Designing a minibinder against fungal RPABC3

The surface this binder covers is a stretch of beta sheet with two adjoining loops, one rich in charged residues and the other carrying a pair of glycines. It belongs to fungal RPABC3, a subunit shared by DNA-directed RNA polymerases I, II and III. All structures and outcomes here are computed predictions, not experimental measurements.

Target sequence: MSSSQTSAFLFQDMFTTTDVDRDGKKFDRVSRLTARSSNYDMDLTLDVNIDLLPITPQTTFTLALTSSLLPEGEKETAGGWRAGIEGGIADEWEYVMYGKVYKFDQDTQERVTAYASFGGLLMALSGSYRHVSNVTVGENVYLLLRR

Starting binder, 69 residues: MLYEIYVYLYDKKTGSYIELGSYESELDEDDINTLFNDPDFEVEEYDDYFIAKSPLDENDIIVYIYYPV

Predicted starting complex, target first:
């Protein structure tokens, strides 16, 4: 019987950006986007550094959360990547933030919201518990984003 | 003008703050006026900085402290 998780990700889904900087104003380095998942009926609010990730409404992107940028078990990646950490998952992503899950709320019987902070840039990820059940308050987390 | 912004989670039940981080952002007068007029924020202005509070739920508040650099 399979004993270990085959995925390094605590969460992964595809989102379509619904709005960026609600007032239509561009703040210099930080934008707040909203997005909706087409797969799992998830809602996302996320602060990003717009200089590093120029994202516009209707842009589709993949978002993942993981506890480590290394492949699971460090020896799991038998592929031709470099030894050490920089050859791990992060090389395949356009935007990476490191932070901590600070709150997890049950909004209704059917919806929860996980909250994380990445150096003060905030995430709120809402949806069915089963899609975020691996997200734990107090744990450090990497956010990975690519288009 | 460039601001350094400190972000906290404030628990009203215990009076405790948890530091969530800090970052820099450029805000002009229009950005600040938008924040002061946003009904989602309660803003308190001081001589050298200002504070914006955004309720998260009944007990928790996100507190932003804006210091000009």
């Amino acid at each position: 019987m399979s004993s270990s998780q085959t995925s390094a990700f605590l969460f992964q889904d595809m989102f379509t950006t619904t709005d960026v900087d609600r007032d239509g104003k561009k703040f210099d380095r930080v934008s707040r986007l909203t997005a909706r998942s087409s797969n799992y009926d998830m809602d996302l609010t996320l602060d990003v550094n717009i200089d590093l990730l120029p994202i516009t409404p209707q842009t589709t992107f993949t978002l993942a959360l993981t506890s480590s940028l290394l492949p699971e078990g460090e020896k799991e990646t038998a592929g031709g990547w470099r030894a050490g950490i920089e050859g791990g998952i992060a090389d395949e992503w356009e935007y990476v933030m490191y932070g901590k899950v600070y709150k997890f709320d049950q909004d209704t019987q059917e919806r929860v919201t996980a909250y994380a902070s990445f150096g003060g840039l905030l995430m709120a990820l809402s949806g069915s518990y089963r899609h975020v059940s691996n997200v734990t308050v107090g744990e450090n987390v990497y956010l990975l984003l690519r288009r | 003008m460039l601001y350094e912004i400190y972000v906290y989670l404030y628990d009203k039940k215990t009076g405790s703050y948890i530091e969530l981080g800090s970052y820099e952002s450029e805000l002009d007068e229009d950005d600040i006026n938008t924040l002061f007029n946003d009904p989602d924020f309660e803003v308190e202005e001081y001589d050298d900085y200002f504070i914006a509070k955004s309720p998260l739920d009944e007990n928790d508040i996100i507190v932003y402290i804006y210091y000009p650099v």

At the start, the binder's second strand runs along the target's glycine loop, with backbone hydrogen bonds from binder L20 and S22 to target G120 and G119. Binder D57 and D60 form salt bridges with target K103. Each mutant is made from, and compared with, the incumbent, meaning the best design so far. Mutations always refer to the binder.

Q: Binder Y23, in the second strand, rests on target V30, G120 and L121, while binder F41, in a loop, has no steady contact. What happens to predicted binding with Y23F+F41Y?

A: Predicted binding increases, and this mutant becomes the incumbent. F23 lies against target F27, G120 and L121, and Y41 meets target K26. Removing a hydroxyl may suit the nonpolar patch around position 23, but this comparison cannot divide the credit between the mutations.

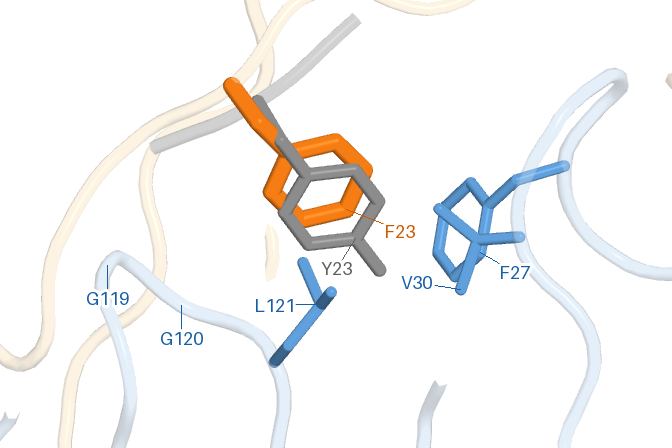
Y23F near target F27, V30, G120 and L121, with the old side chain gray, the new one orange and target residues blue. Here and below, any dashes link polar atoms that lie close in one sampled model; the text goes by what most predictions agree on, which may be fewer bonds.

Q: Binder L27, in the second strand, only grazes target K26. Is L27V predicted to be the better binder?

A: Yes, predicted better, and it is carried forward. V27 itself only brushes the target. Elsewhere, binder F23 gains target V30, binder V7 reaches target L122, and binder S25 trades a hydrogen bond to target D28 for one to the backbone of target R29. Valine favors strands, so the benefit may be indirect.

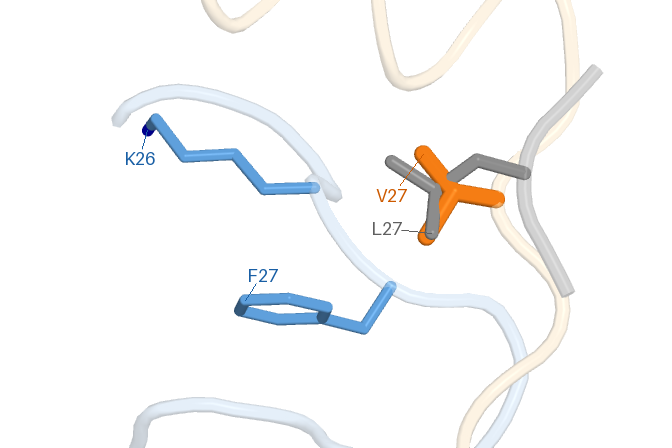
L27V beside target K26 and F27.

Q: Binder S25 touches target F27 and R29 and hydrogen-bonds to the backbone of target D28 and R29. Will S25A engage the target more strongly in the model?

A: No, less strongly, according to the prediction. Alanine keeps only the contact with target F27. It has no hydroxyl to offer the loop's backbone, which probably explains the loss.

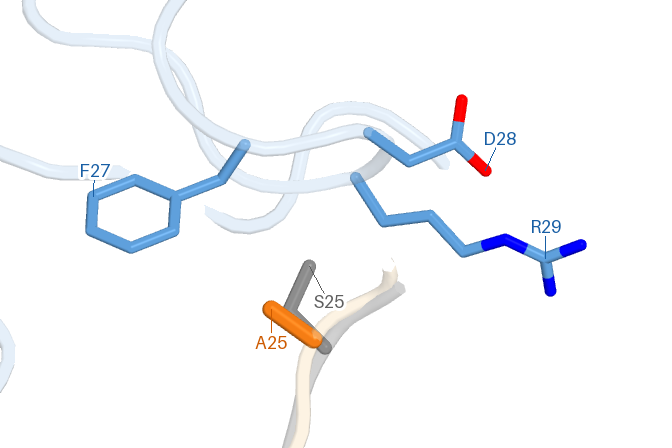
S25A beside target F27, D28 and R29.

Q: Binder L35, in the helix, leans on target K26. Should L35M be considered a downgrade from the incumbent?

A: Yes, a predicted downgrade. Methionine still meets target K26, and binder Y64 even gains target F27. The contacts do not explain this result.

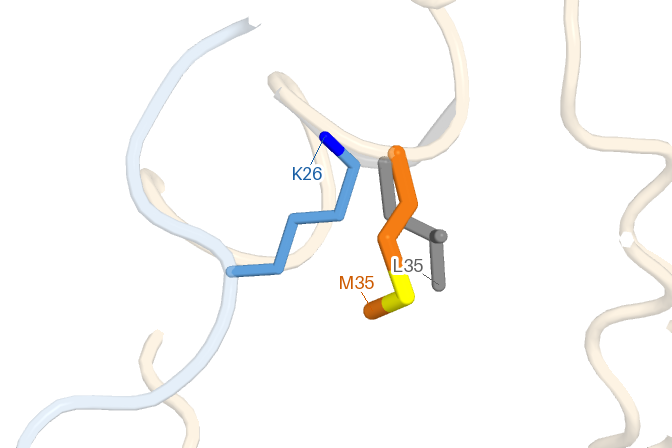
L35M beside target K26.

Q: Binder F23 now sits among target F27, V30, G120 and L121. In the model, does F23M tighten or loosen the complex?

A: It loosens the modelled complex greatly. Methionine keeps target G120 and L121 but loses F27 and V30, and binder S25 loses its bond to the backbone of target R29. A slim, flexible chain apparently cannot cover this patch as a broad ring does.

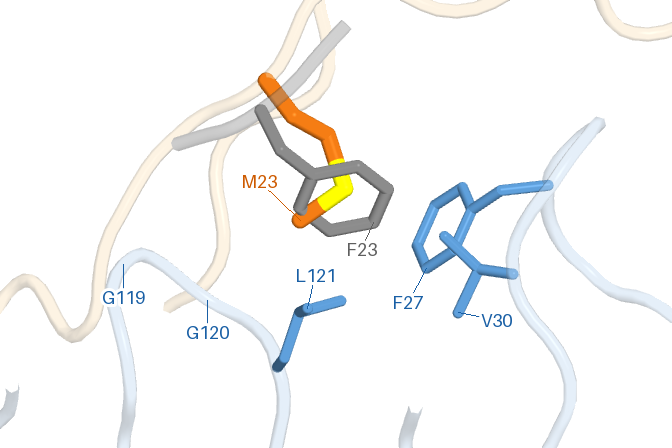
F23M near target F27, V30, G120 and L121.

Q: Binder V7, in the first strand, touches target G120 and L122. What happens to predicted binding if we introduce V7N?

A: Predicted binding stays about where it was, and the incumbent remains. Asparagine gives up target L122 but hydrogen-bonds to the backbone of target G120. The new polar contact plausibly offsets the lost nonpolar one.

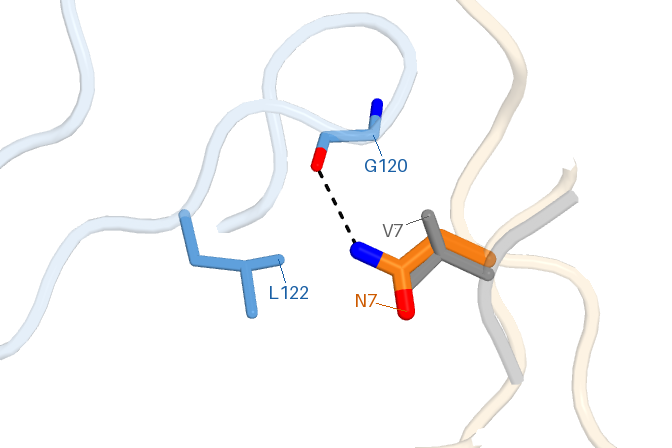
V7N beside target G120 and L122.

Q: F23Y alone puts a hydroxyl back on the ring that contacts target F27, V30, G120 and L121. Is it predicted to be the better binder?

A: No, predicted worse. Tyrosine loses target F27, and binder S25 loses its bond to the backbone of target D28. This isolates a preference for phenylalanine, perhaps because the hydroxyl shifts how the strand sits against the loop.

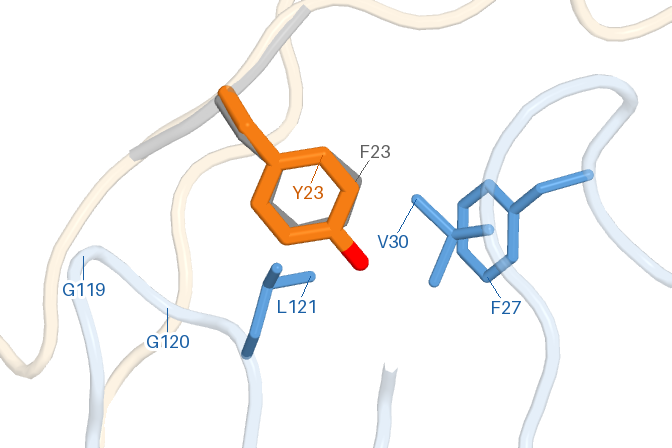
F23Y near target F27, V30, G120 and L121.

Q: Binder E26 shares a backbone hydrogen bond with target D28, despite their like charges, and binder I62, in the fifth strand, rests on target L122. Will E26K+I62M engage the target more strongly in the model?

A: No, predicted engagement is far weaker. Both new residues keep their partners, while binder V7 loses target L122 and binder D31 loses target K26. Lysine removes a charge repulsion but brings positive charge near target R29. Either mutation could be responsible.

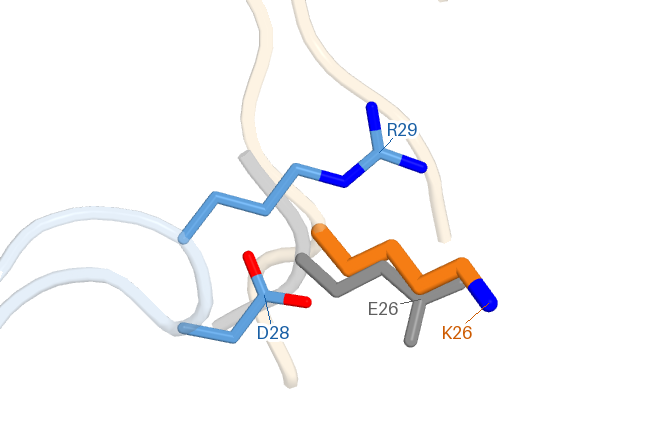
E26K beside target D28 and R29.

Q: Binder D31, in the helix, touches target K26 and F27 and lies near the like charge of target D28. Should D31W be considered a downgrade?

A: Yes, a large predicted downgrade. The binder adopts a different pose, with tryptophan against target K100, Y102 and S117 and hydrogen-bonded to that serine. The bulky ring may not fit beside the charged loop, and its new contacts evidently do not compensate.

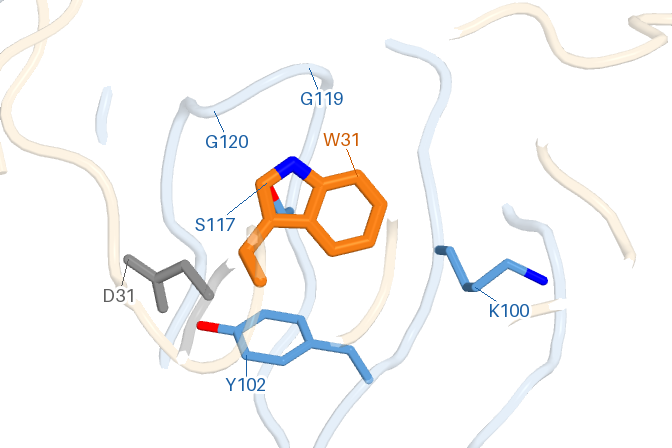
D31W near target K100, Y102 and S117, with the old binder laid onto the new pose.

Q: Binder S25 bonds to the backbone of target D28 and R29, and binder I62 contacts target L122. Does S25G+I62K tighten or loosen the modelled complex?

A: It loosens it severely, leaving no reliable predicted pose. Glycine removes the hydroxyl and makes the strand more flexible, while lysine puts a charge at a nonpolar contact. Both are plausible causes.

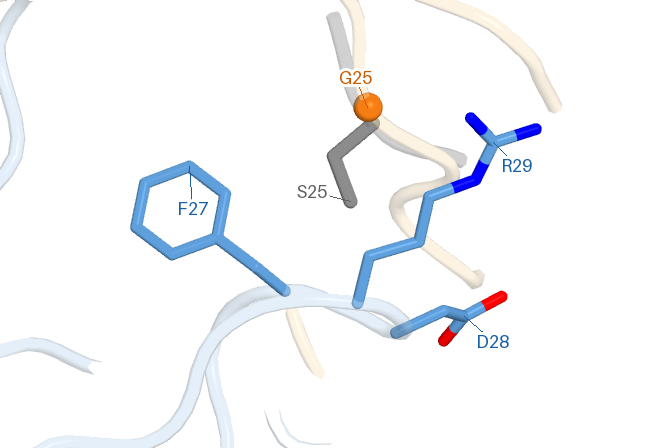
S25G near target F27, D28 and R29, with the mutant laid onto the incumbent's pose.

Q: Binder I5, in the first strand, touches target F27, and binder D28, in a loop, lies near the target's own D28. What happens to predicted binding with I5N+D28R?

A: Predicted binding drops sharply, and the model cannot place the binder with confidence. Asparagine may spoil a nonpolar contact or the binder's fold. Arginine ends one repulsion but may create another with the lysines of the target's loop. Their effects cannot be separated.

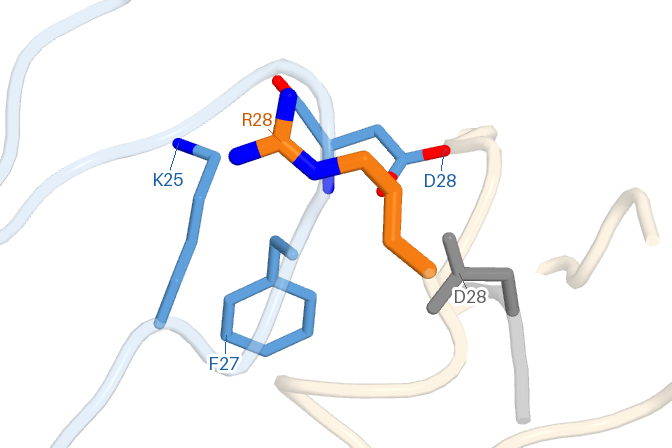
D28R near target K25, F27 and D28, with the mutant laid onto the incumbent's pose.

Q: Binder F23 covers its nonpolar patch, and binder Y66, in the fifth strand, also lies against target F27. Is F23Y+Y66F predicted to be the better binder?

A: No, predicted worse. This time Y23 keeps all of phenylalanine's partners, but F66 only skims target F27, and binder S25 loses its bond to the backbone of target R29. F23Y was already unfavorable alone, so Y66F cannot be assigned the blame.

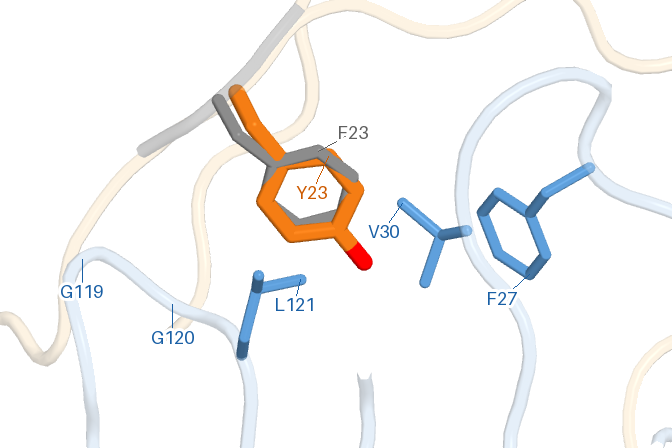
F23Y near target F27, V30, G120 and L121.

Q: Binder S25 and E26 both hydrogen-bond to the backbone of the target's charged loop. Will S25V+E26Y engage the target more strongly in the model?

A: No, it is predicted to engage less strongly. Valine touches target F27 and D28, and tyrosine touches target D28, but the hydrogen bonds are gone. This agrees with S25A in suggesting that the hydroxyl matters, although E26Y may contribute.

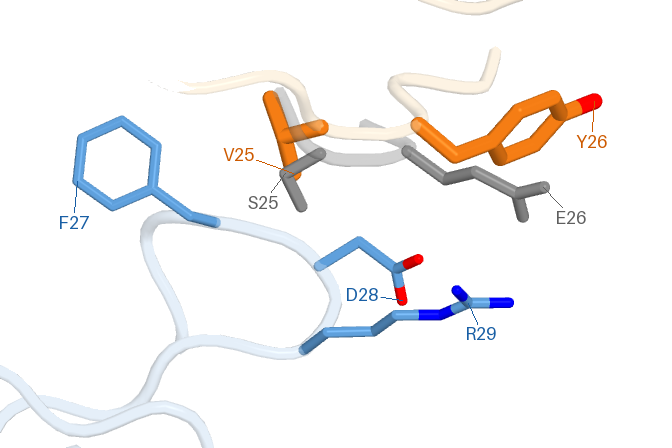
S25V and E26Y beside target F27, D28 and R29.

Q: Binder L9, in the first strand, rests on target Y102. Should L9A be considered a downgrade?

A: Yes, and the predicted drop is large. Alanine hardly reaches target Y102, and other contacts slip, including binder L56 with target K103. The short side chain probably leaves a gap beside the ring.

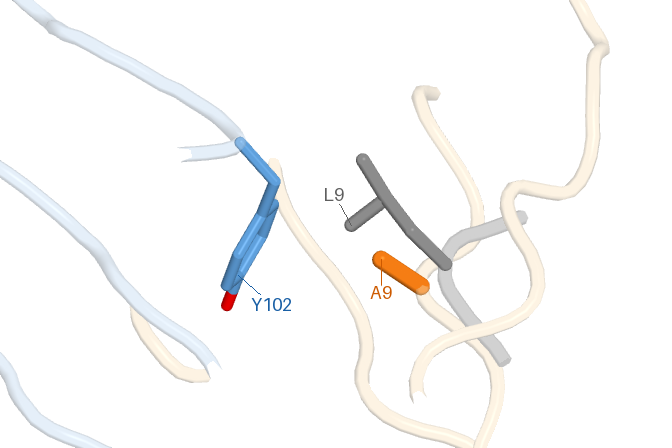
L9A beside target Y102.

Q: Binder F23 contacts target F27, V30, G120 and L121, and binder Y41 contacts target K26. Does F23Y+Y41F tighten or loosen the modelled complex?

A: It loosens the modelled complex considerably. Y23 loses target F27, and binder S25 loses both bonds to the loop's backbone. The drop exceeds that of F23Y alone, suggesting that the hydroxyl of Y41 helps, even though F41 still touches target K26.

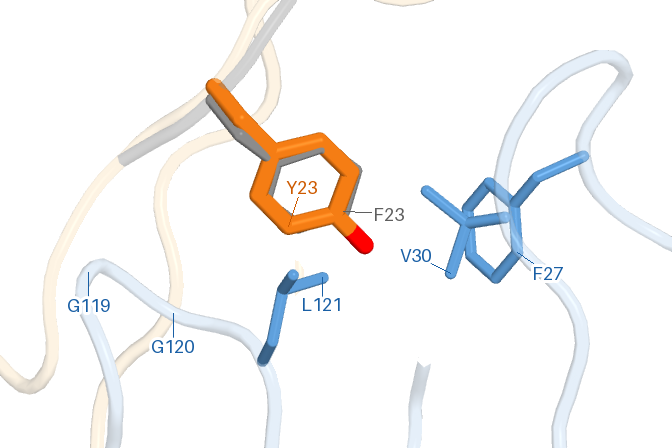
F23Y near target F27, V30, G120 and L121.

Q: Binder D28 sits close to target D28, one negative charge beside another. What happens to predicted binding with D28S?

A: Predicted binding increases, and this mutant becomes the incumbent. Serine makes only glancing contact with target D28, while binder D31 gains a hydrogen bond to that residue's backbone. Relieving the repulsion probably lets the binder settle against the loop.

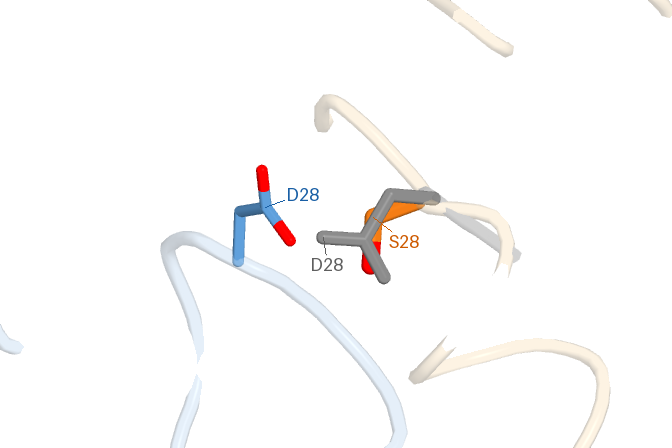
D28S beside target D28.

Q: L9K replaces the binder leucine that rests on target Y102. Is it predicted to be the better binder?

A: No, predicted comparable, so leucine stays. Lysine also lies against target Y102, presumably through its long hydrocarbon stem. Together with L9A, this suggests that reach matters more here than being wholly nonpolar.

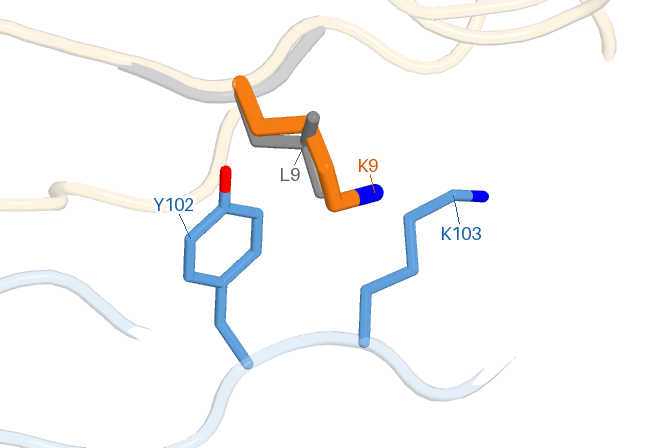
L9K beside target Y102 and K103.

Q: Binder L20 lies against target Y102 and S117, and its backbone hydrogen-bonds to target S117 and G120. Will L20S engage the target more strongly in the model?

A: No, far less strongly by prediction, and no dependable pose emerges. Serine could in principle make the same backbone bonds, so the leucine side chain is probably needed to hold the strand in place.

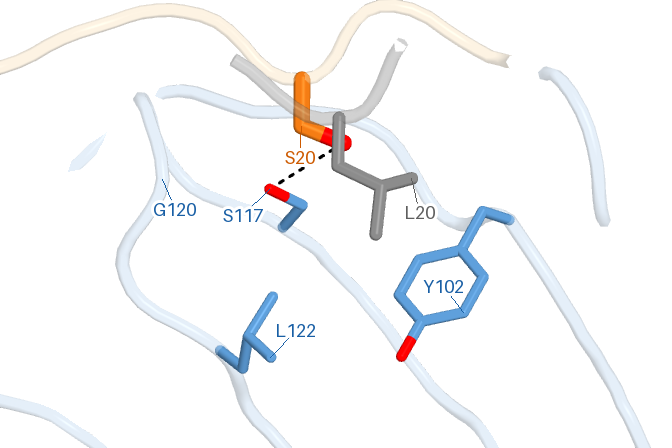
L20S near target Y102, S117, G120 and L122, with the mutant laid onto the incumbent's pose.

The best design overall carries Y23F+L27V+D28S+F41Y. It is predicted to bind far better than the starting design, with a confidently modelled interface.

Final binder: MLYEIYVYLYDKKTGSYIELGSFESEVSEDDINTLFNDPDYEVEEYDDYFIAKSPLDENDIIVYIYYPV

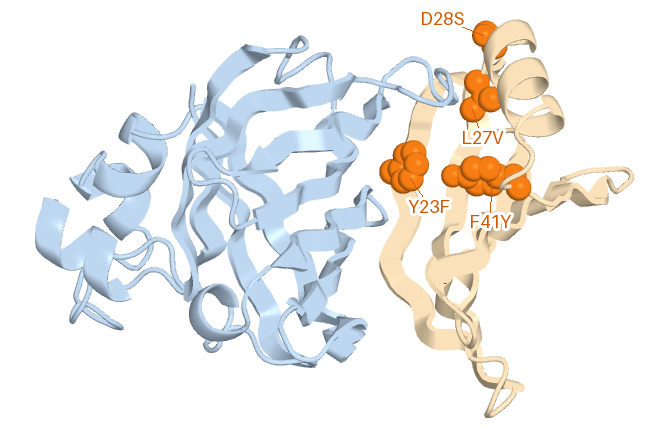
The final complex, with the target pale blue, the binder pale orange and side chains that differ from the start as orange spheres.

The predictions favor a binder that pairs its second strand with target G119 and G120 and supports that pairing with side chains. Binder position 20 favors leucine against target Y102, and position 9 needs a long side chain to reach the same ring. Position 23 favors phenylalanine over tyrosine or methionine in the patch formed by target F27, V30, G120 and L121. Position 7 tolerates either valine or asparagine.

Along the target's charged loop, the predictions favor serine at binder position 25 for its hydrogen bonding, valine at 27 and a small neutral residue at 28. Beside target K26, they favor leucine at 35 and probably tyrosine at 41. The salt bridges from binder D57 and D60 to target K103 persist, though no mutant tests them. The changes to avoid are shortening positions 9 or 20, removing the hydroxyl at 25, keeping a negative charge at 28 and placing a bulky ring at 31.